An arginine projects from a helix of our target, a DUF86 domain-containing protein from Planctomycetota, with a tryptophan and acidic residues for neighbours. Our starting nanobody gathers side chains around it.

Here is the target: MPREGSPDRDRIRVQHMLDAARDVMGFVSERTRADLDSDAMLVRAVSHAILEIGEAAARTTDAGRARASHLPWGQIVGMRNVLVHVYWAVDRDRLWRTATEDVPVLVSLLEDATRDWPLEESGPSE

And here is the starting binder: QVQLQESGGGLVQAGGSLRLSCAASGSVISVSSMTWYRQAPGKQREWVATMYRSGSTDYASSVEGRFTLSRDNAKNTVYLQMNSLKPEDTAVYYCNLQRLFQEYWGQGTQVTVSS

Folding the sequences together gives this model.
Amino acid sequence: MPREGSPDRDRIRVQHMLDAARDVMGFVSERTRADLDSDAMLVRAVSHAILEIGEAAARTTDAGRARASHLPWGQIVGMRNVLVHVYWAVDRDRLWRTATEDVPVLVSLLEDATRDWPLEESGPSE
Amino acid sequence: QVQLQESGGGLVQAGGSLRLSCAASGSVISVSSMTWYRQAPGKQREWVATMYRSGSTDYASSVEGRFTLSRDNAKNTVYLQMNSLKPEDTAVYYCNLQRLFQEYWGQGTQVTVSS
């Protein structure tokens, strides 16, 4: 009875976070900080994927957060703030640090969380 | 909670050198990225340089070749060596530390370069 949401939907939200985080790593693979100055498509792709991570985390219910309680939920929801400091242009140094320094740590944490969350409750999207 | 304390600012003649320090509470420098920003009166805050967790660095073009980042993990401190200073380097310099999507800011230290 999913009155506040079900673990199945929260597990899917966590998978979306992992997928988007992996996309970020792929987008910046073999790139440099300078590429953000010359490749507007890269900037938009990384920014959008970071937004997706934060939005999926924000939609995850308290039950789902308790299920994956080792994740830093407040920090993940707040990662969208790197985008808030983009007033008239993207804050490229902050975007780069987030994509290359923090997102790989998040991928590791999300991989651990999905490994500890039984498949029969969350579906086959691994 | 991470607290950052900048030091090393001051008045210096053009062509001179200064070394800024950013000391962090806790042992977080080796697991965090650290960035220097500067803000001159009436201007927007400007990125200066970043040291990544790996120890690699990136610099703004206006300072590359003149400024050098280094760190001392034992003292939990990052340094900005500023050489060949110019009057346009005059600003309040802020250190910023980012760890796990959280940012921490120091209070800033004034650098004034006179002609």

That arginine is target R97. We number each chain sequentially, without an antibody scheme. All structures and effects on binding are computed, and none is measured. Each trial mutates the best design so far, which we call the template.

We begin in the binder's CDR3 with L100Y and F101I. L100 rests on target V105, F101 nestles among target Q75, M79, T98, D102 and L106, and both backbones hydrogen-bond to that D102. With these mutations, binding is expected to fall far below the template's. No reliable pose emerges, perhaps because the reshaped loop fits poorly, though either mutation could be responsible.

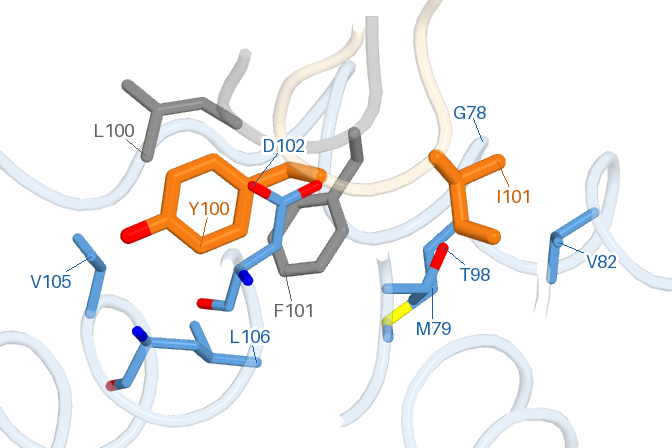
Binder L100Y and F101I are overlaid on the template's pose near target M79, D102 and V105, with old side chains gray, new ones orange and target residues blue. These views use one predicted model apiece and draw its polar contacts as dashes; the text counts only contacts that most of the models share.

Now take T50I and N96D. Binder T50 leans on target R97, and binder N96 hydrogen-bonds to it. Of template and variant, the better predicted binder is the template, by far. The variant's placement is uncertain. Aspartate beside arginine sounds attractive, but the pair may upset the polar network there.

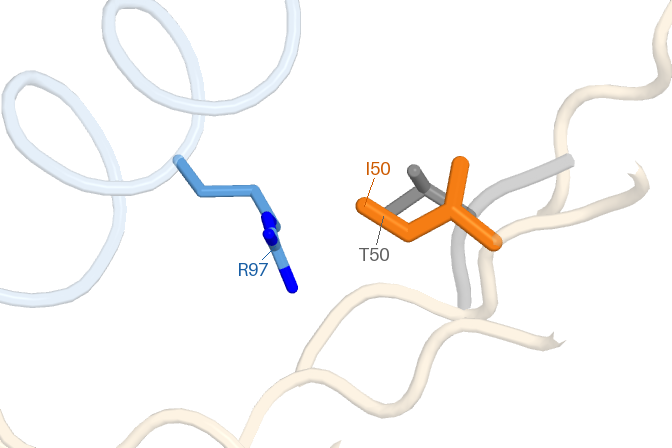
Binder T50I appears beside target R97.

Next come S33R and F101V. Binder S33 touches target R97 and E101, while binder F101 occupies the patch around target M79. Predicted binding worsens sharply, leaving no dependable pose. The new arginine might repel target R97, and valine might underfill the patch.

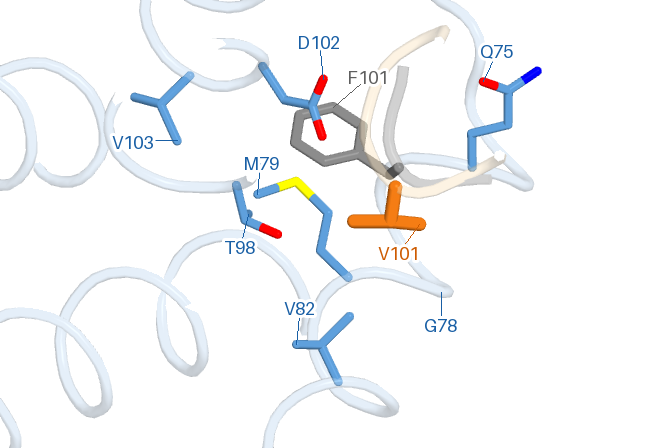
Binder F101V is shown with target Q75, M79, T98 and D102.

In CDR2, we try R53E and D58V. Binder R53 holds target E101 through a salt bridge and hydrogen bonds, and binder D58 lies against target R33. The computed change in binding is a decrease. The nanobody adopts a different pose, with its E53 forming salt bridges to target R94 and R97 and its V58 making no lasting contact. Reversing the charge plausibly sends the loop toward new partners.

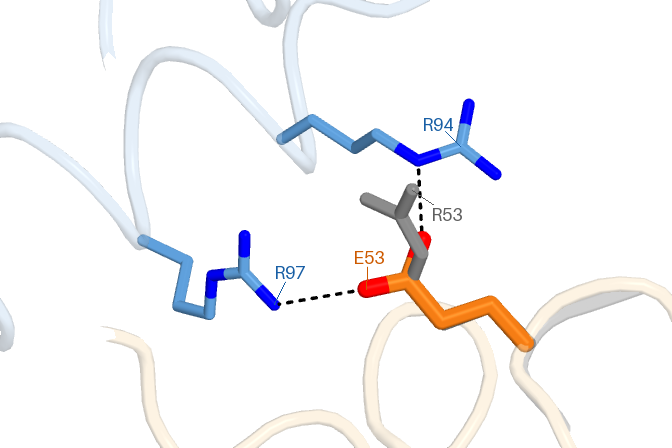
Binder R53E is shown with target R94 and R97, the template overlaid on the new pose.

What about Y52D with F101P? Binder Y52 lies on target W96 and E101, and binder F101 has its patch and its backbone bond to target D102. The takeaway is that modelled binding deteriorates greatly. We have no trustworthy pose, but two aromatic rings are gone, and proline cannot donate a backbone hydrogen bond, so several causes are possible.

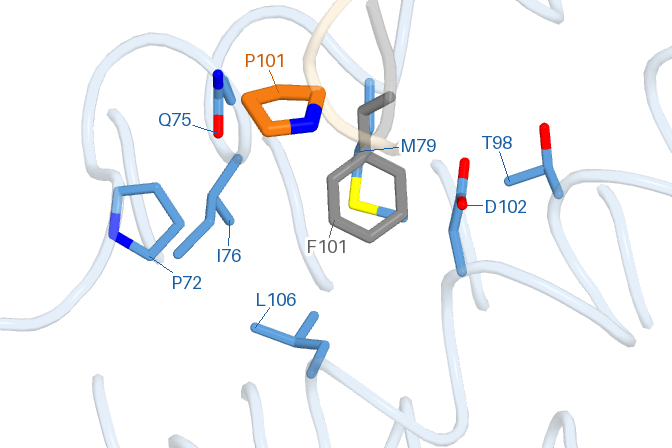
Binder F101P is overlaid on the template's pose near target M79, T98 and D102.

F101N alone puts a small amide in place of the binder's ring against target M79 and L106. We expect binding to drop steeply relative to the template. The model cannot place this variant with confidence, and the likely loss is broad hydrophobic contact.

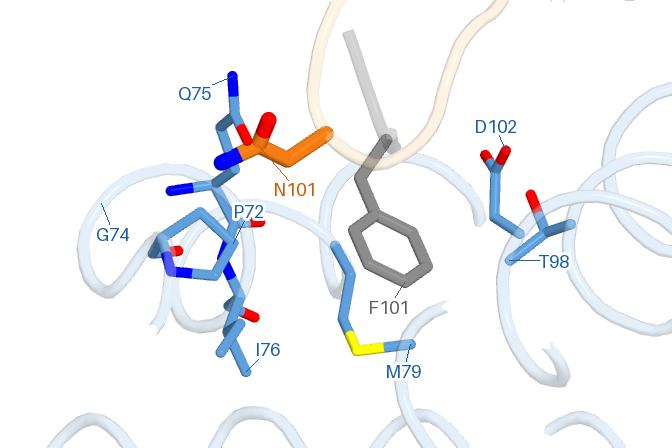
Binder F101N is overlaid on the template's pose near target Q75, M79 and D102.

F101Y keeps the ring that meets those same target residues and adds a hydroxyl. Between the two designs, the prediction strongly prefers the template. Again there is no reliable pose. Taken with asparagine, this suggests a snug site that suits a nonpolar ring and has no room or partner for a hydroxyl.

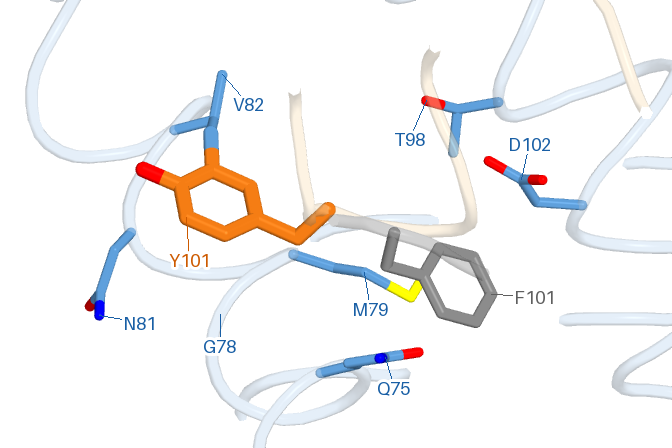
Binder F101Y appears among target G78, M79, V82 and T98.

We turn to V31S and Q102V. Binder V31 has no stable target contact, and binder Q102 rests on target Q75. Predicted binding improves. S31 also makes no stable contact, V102 still meets target Q75, and binder Q98 gains a hydrogen bond to target R94. Valine may steady CDR3, but we cannot divide the credit. Both mutations enter the template.

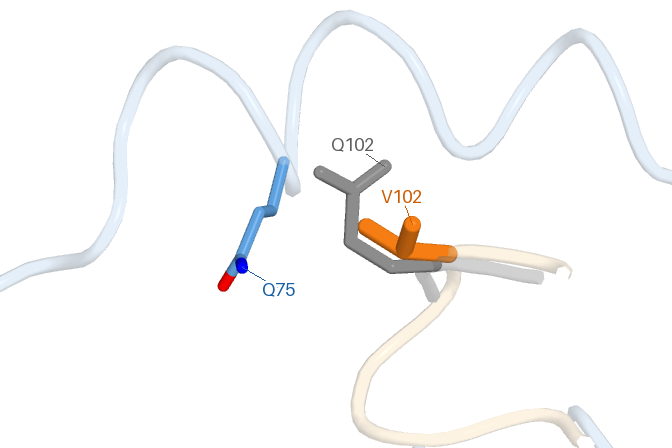
Binder Q102V sits beside target Q75.

Consider T50N and Y52R. Binder T50 touches target R97, while binder Y52 lies on target E101 and W96, here also hydrogen-bonding to the tryptophan. The computed change in binding is a large decrease. N50 only grazes target R97, and R52 only grazes target E101. Binder S33 and T35 lose contacts with target R97, and binder Y37 loses its hydrogen bond to target D93. Although binder Q98 gains a bond to R97, binder E103 ends up near the like-charged target D91. The disturbance seems to spread across the interface.

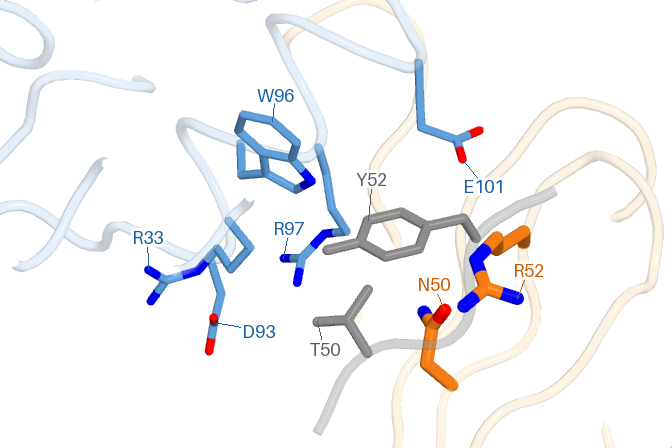
Binder T50N and Y52R are shown with target D93, W96, R97 and E101.

Now we take Y52D by itself, replacing the binder's ring on target W96 and E101. The message from the model is that binding deteriorates badly. No convincing pose remains. Aspartate probably gives up the aromatic packing while bringing negative charge toward a glutamate.

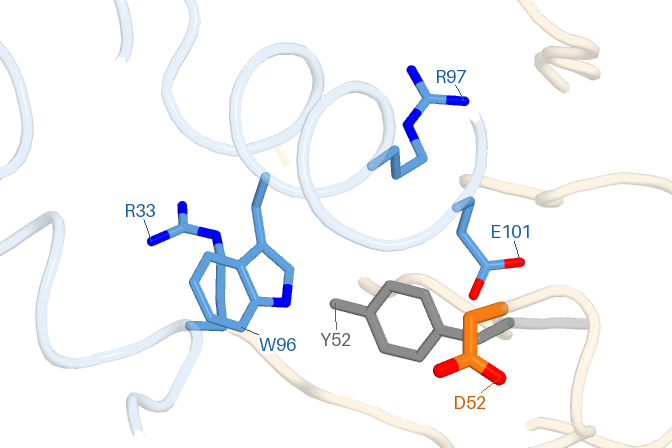
Binder Y52D is overlaid on the template's pose near target W96, R97 and E101.

R99K changes a CDR3 residue that only brushes target D102. With this mutation, binding is expected to rise above the template's. Lysine brushes D102 just as lightly, while binder Q98 gains a hydrogen bond to target R97. The benefit may be indirect, with the charge preserved and the neighbour better seated. K99 joins the template.

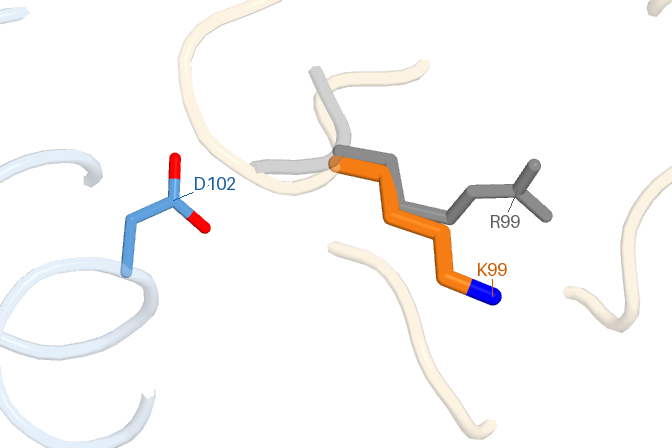
Binder R99K appears near target D102.

Then we have Y52A and R53D, where the binder's tyrosine covers target W96 and both old residues engage target E101. Of the two designs, the template is predicted to bind far better. The variant has no dependable pose, plausibly because it loses the ring and sets acid against acid.

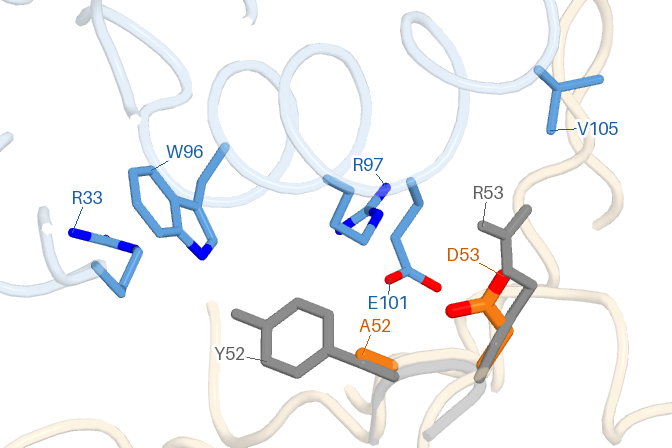
Binder Y52A and R53D are overlaid on the template's pose near target W96 and E101.

Let's look at N96H and L100N. Binder N96 hydrogen-bonds to target R97, and the side chain of binder L100 now touches target P72 as well as V105. Modelled binding worsens greatly, and the pose is unresolved. Histidine may crowd the arginine, or asparagine may suit those nonpolar neighbours poorly.

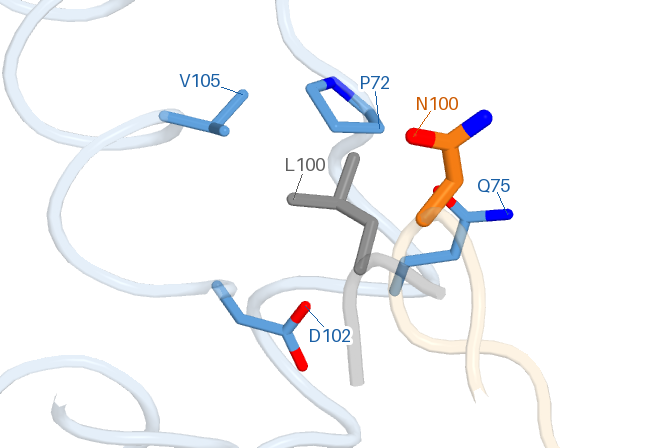
Binder L100N is shown with target P72, D102 and V105.

T50D places an acid where the binder's threonine leans on target R97. The computed change in binding is a steep decrease, with no reliable pose to inspect. A salt bridge looks possible on paper, but burying a carboxylate in an already occupied network may cost more than it returns.

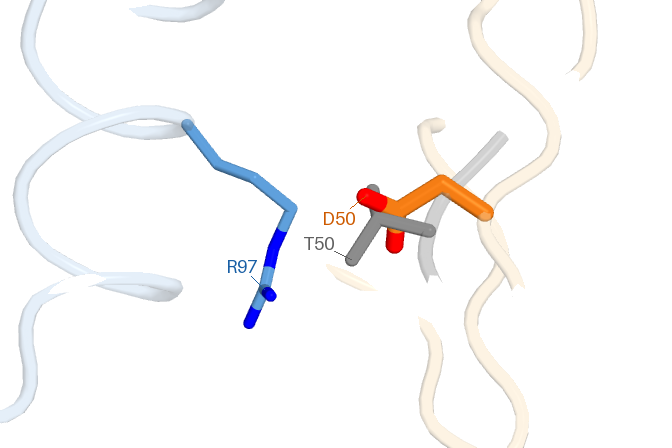
Binder T50D appears beside target R97.

In CDR1, we try V28T and I29V, at binder positions with no persistent target contact. The takeaway is that predicted binding improves. Neither new residue makes a persistent contact either, so the contacts do not explain the gain. Both mutations are kept.

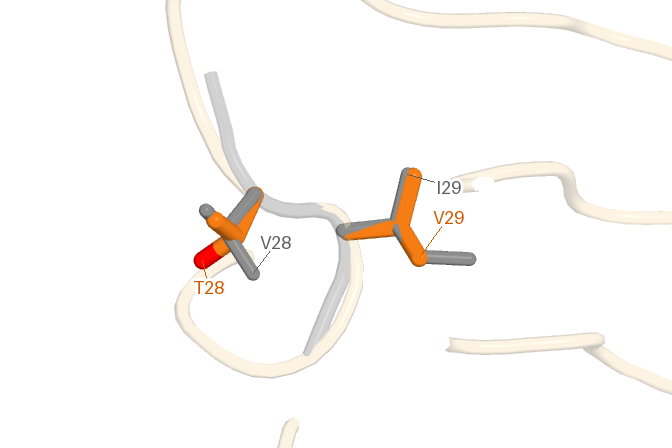
Binder V28T and I29V are shown, with no target residue near enough to draw.

That leaves our best design, carrying V28T, I29V, V31S, R99K and Q102V. It is predicted to bind far better than the start, with a confidently modelled interface.

Here is its sequence: QVQLQESGGGLVQAGGSLRLSCAASGSTVSSSSMTWYRQAPGKQREWVATMYRSGSTDYASSVEGRFTLSRDNAKNTVYLQMNSLKPEDTAVYYCNLQKLFVEYWGQGTQVTVSS

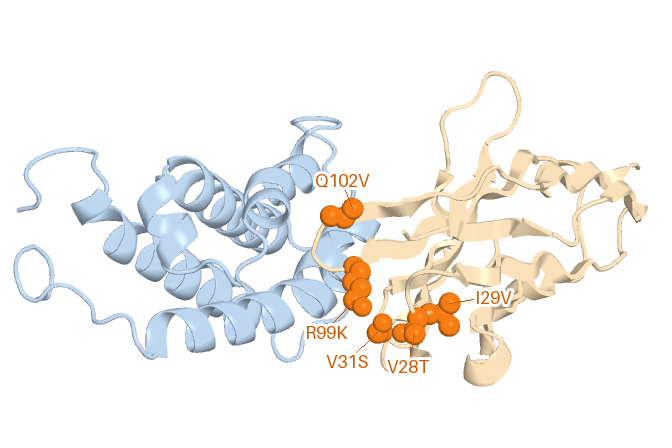
The whole final complex shows the target in pale blue and the binder in pale orange, with side chains that differ from the start as orange spheres.

So what does this target want? The predictions favor phenylalanine at binder position 101, against target M79, T98 and L106, and tyrosine at binder position 52, against target W96 and E101. Single mutations support both. They also favor a positive binder R53 beside target E101 and a nonpolar binder L100 on target P72 and V105, though that evidence comes from paired mutations.

Around target R97, the favored design offers neutral hydrogen-bonding groups from binder T35, Y37 and Q98, plus a salt bridge from binder E103, which also pairs with target R94. Every variant that replaces the binder's small, polar S33, T50 or N96 fares far worse in the model, although only T50D is tested alone.

The predictions argue against acids at binder positions 50 and 52, and against shrinking F101 or even adding a hydroxyl to it. They favor keeping that core intact and making modest changes at its edges, where side chains touch the target lightly or not at all.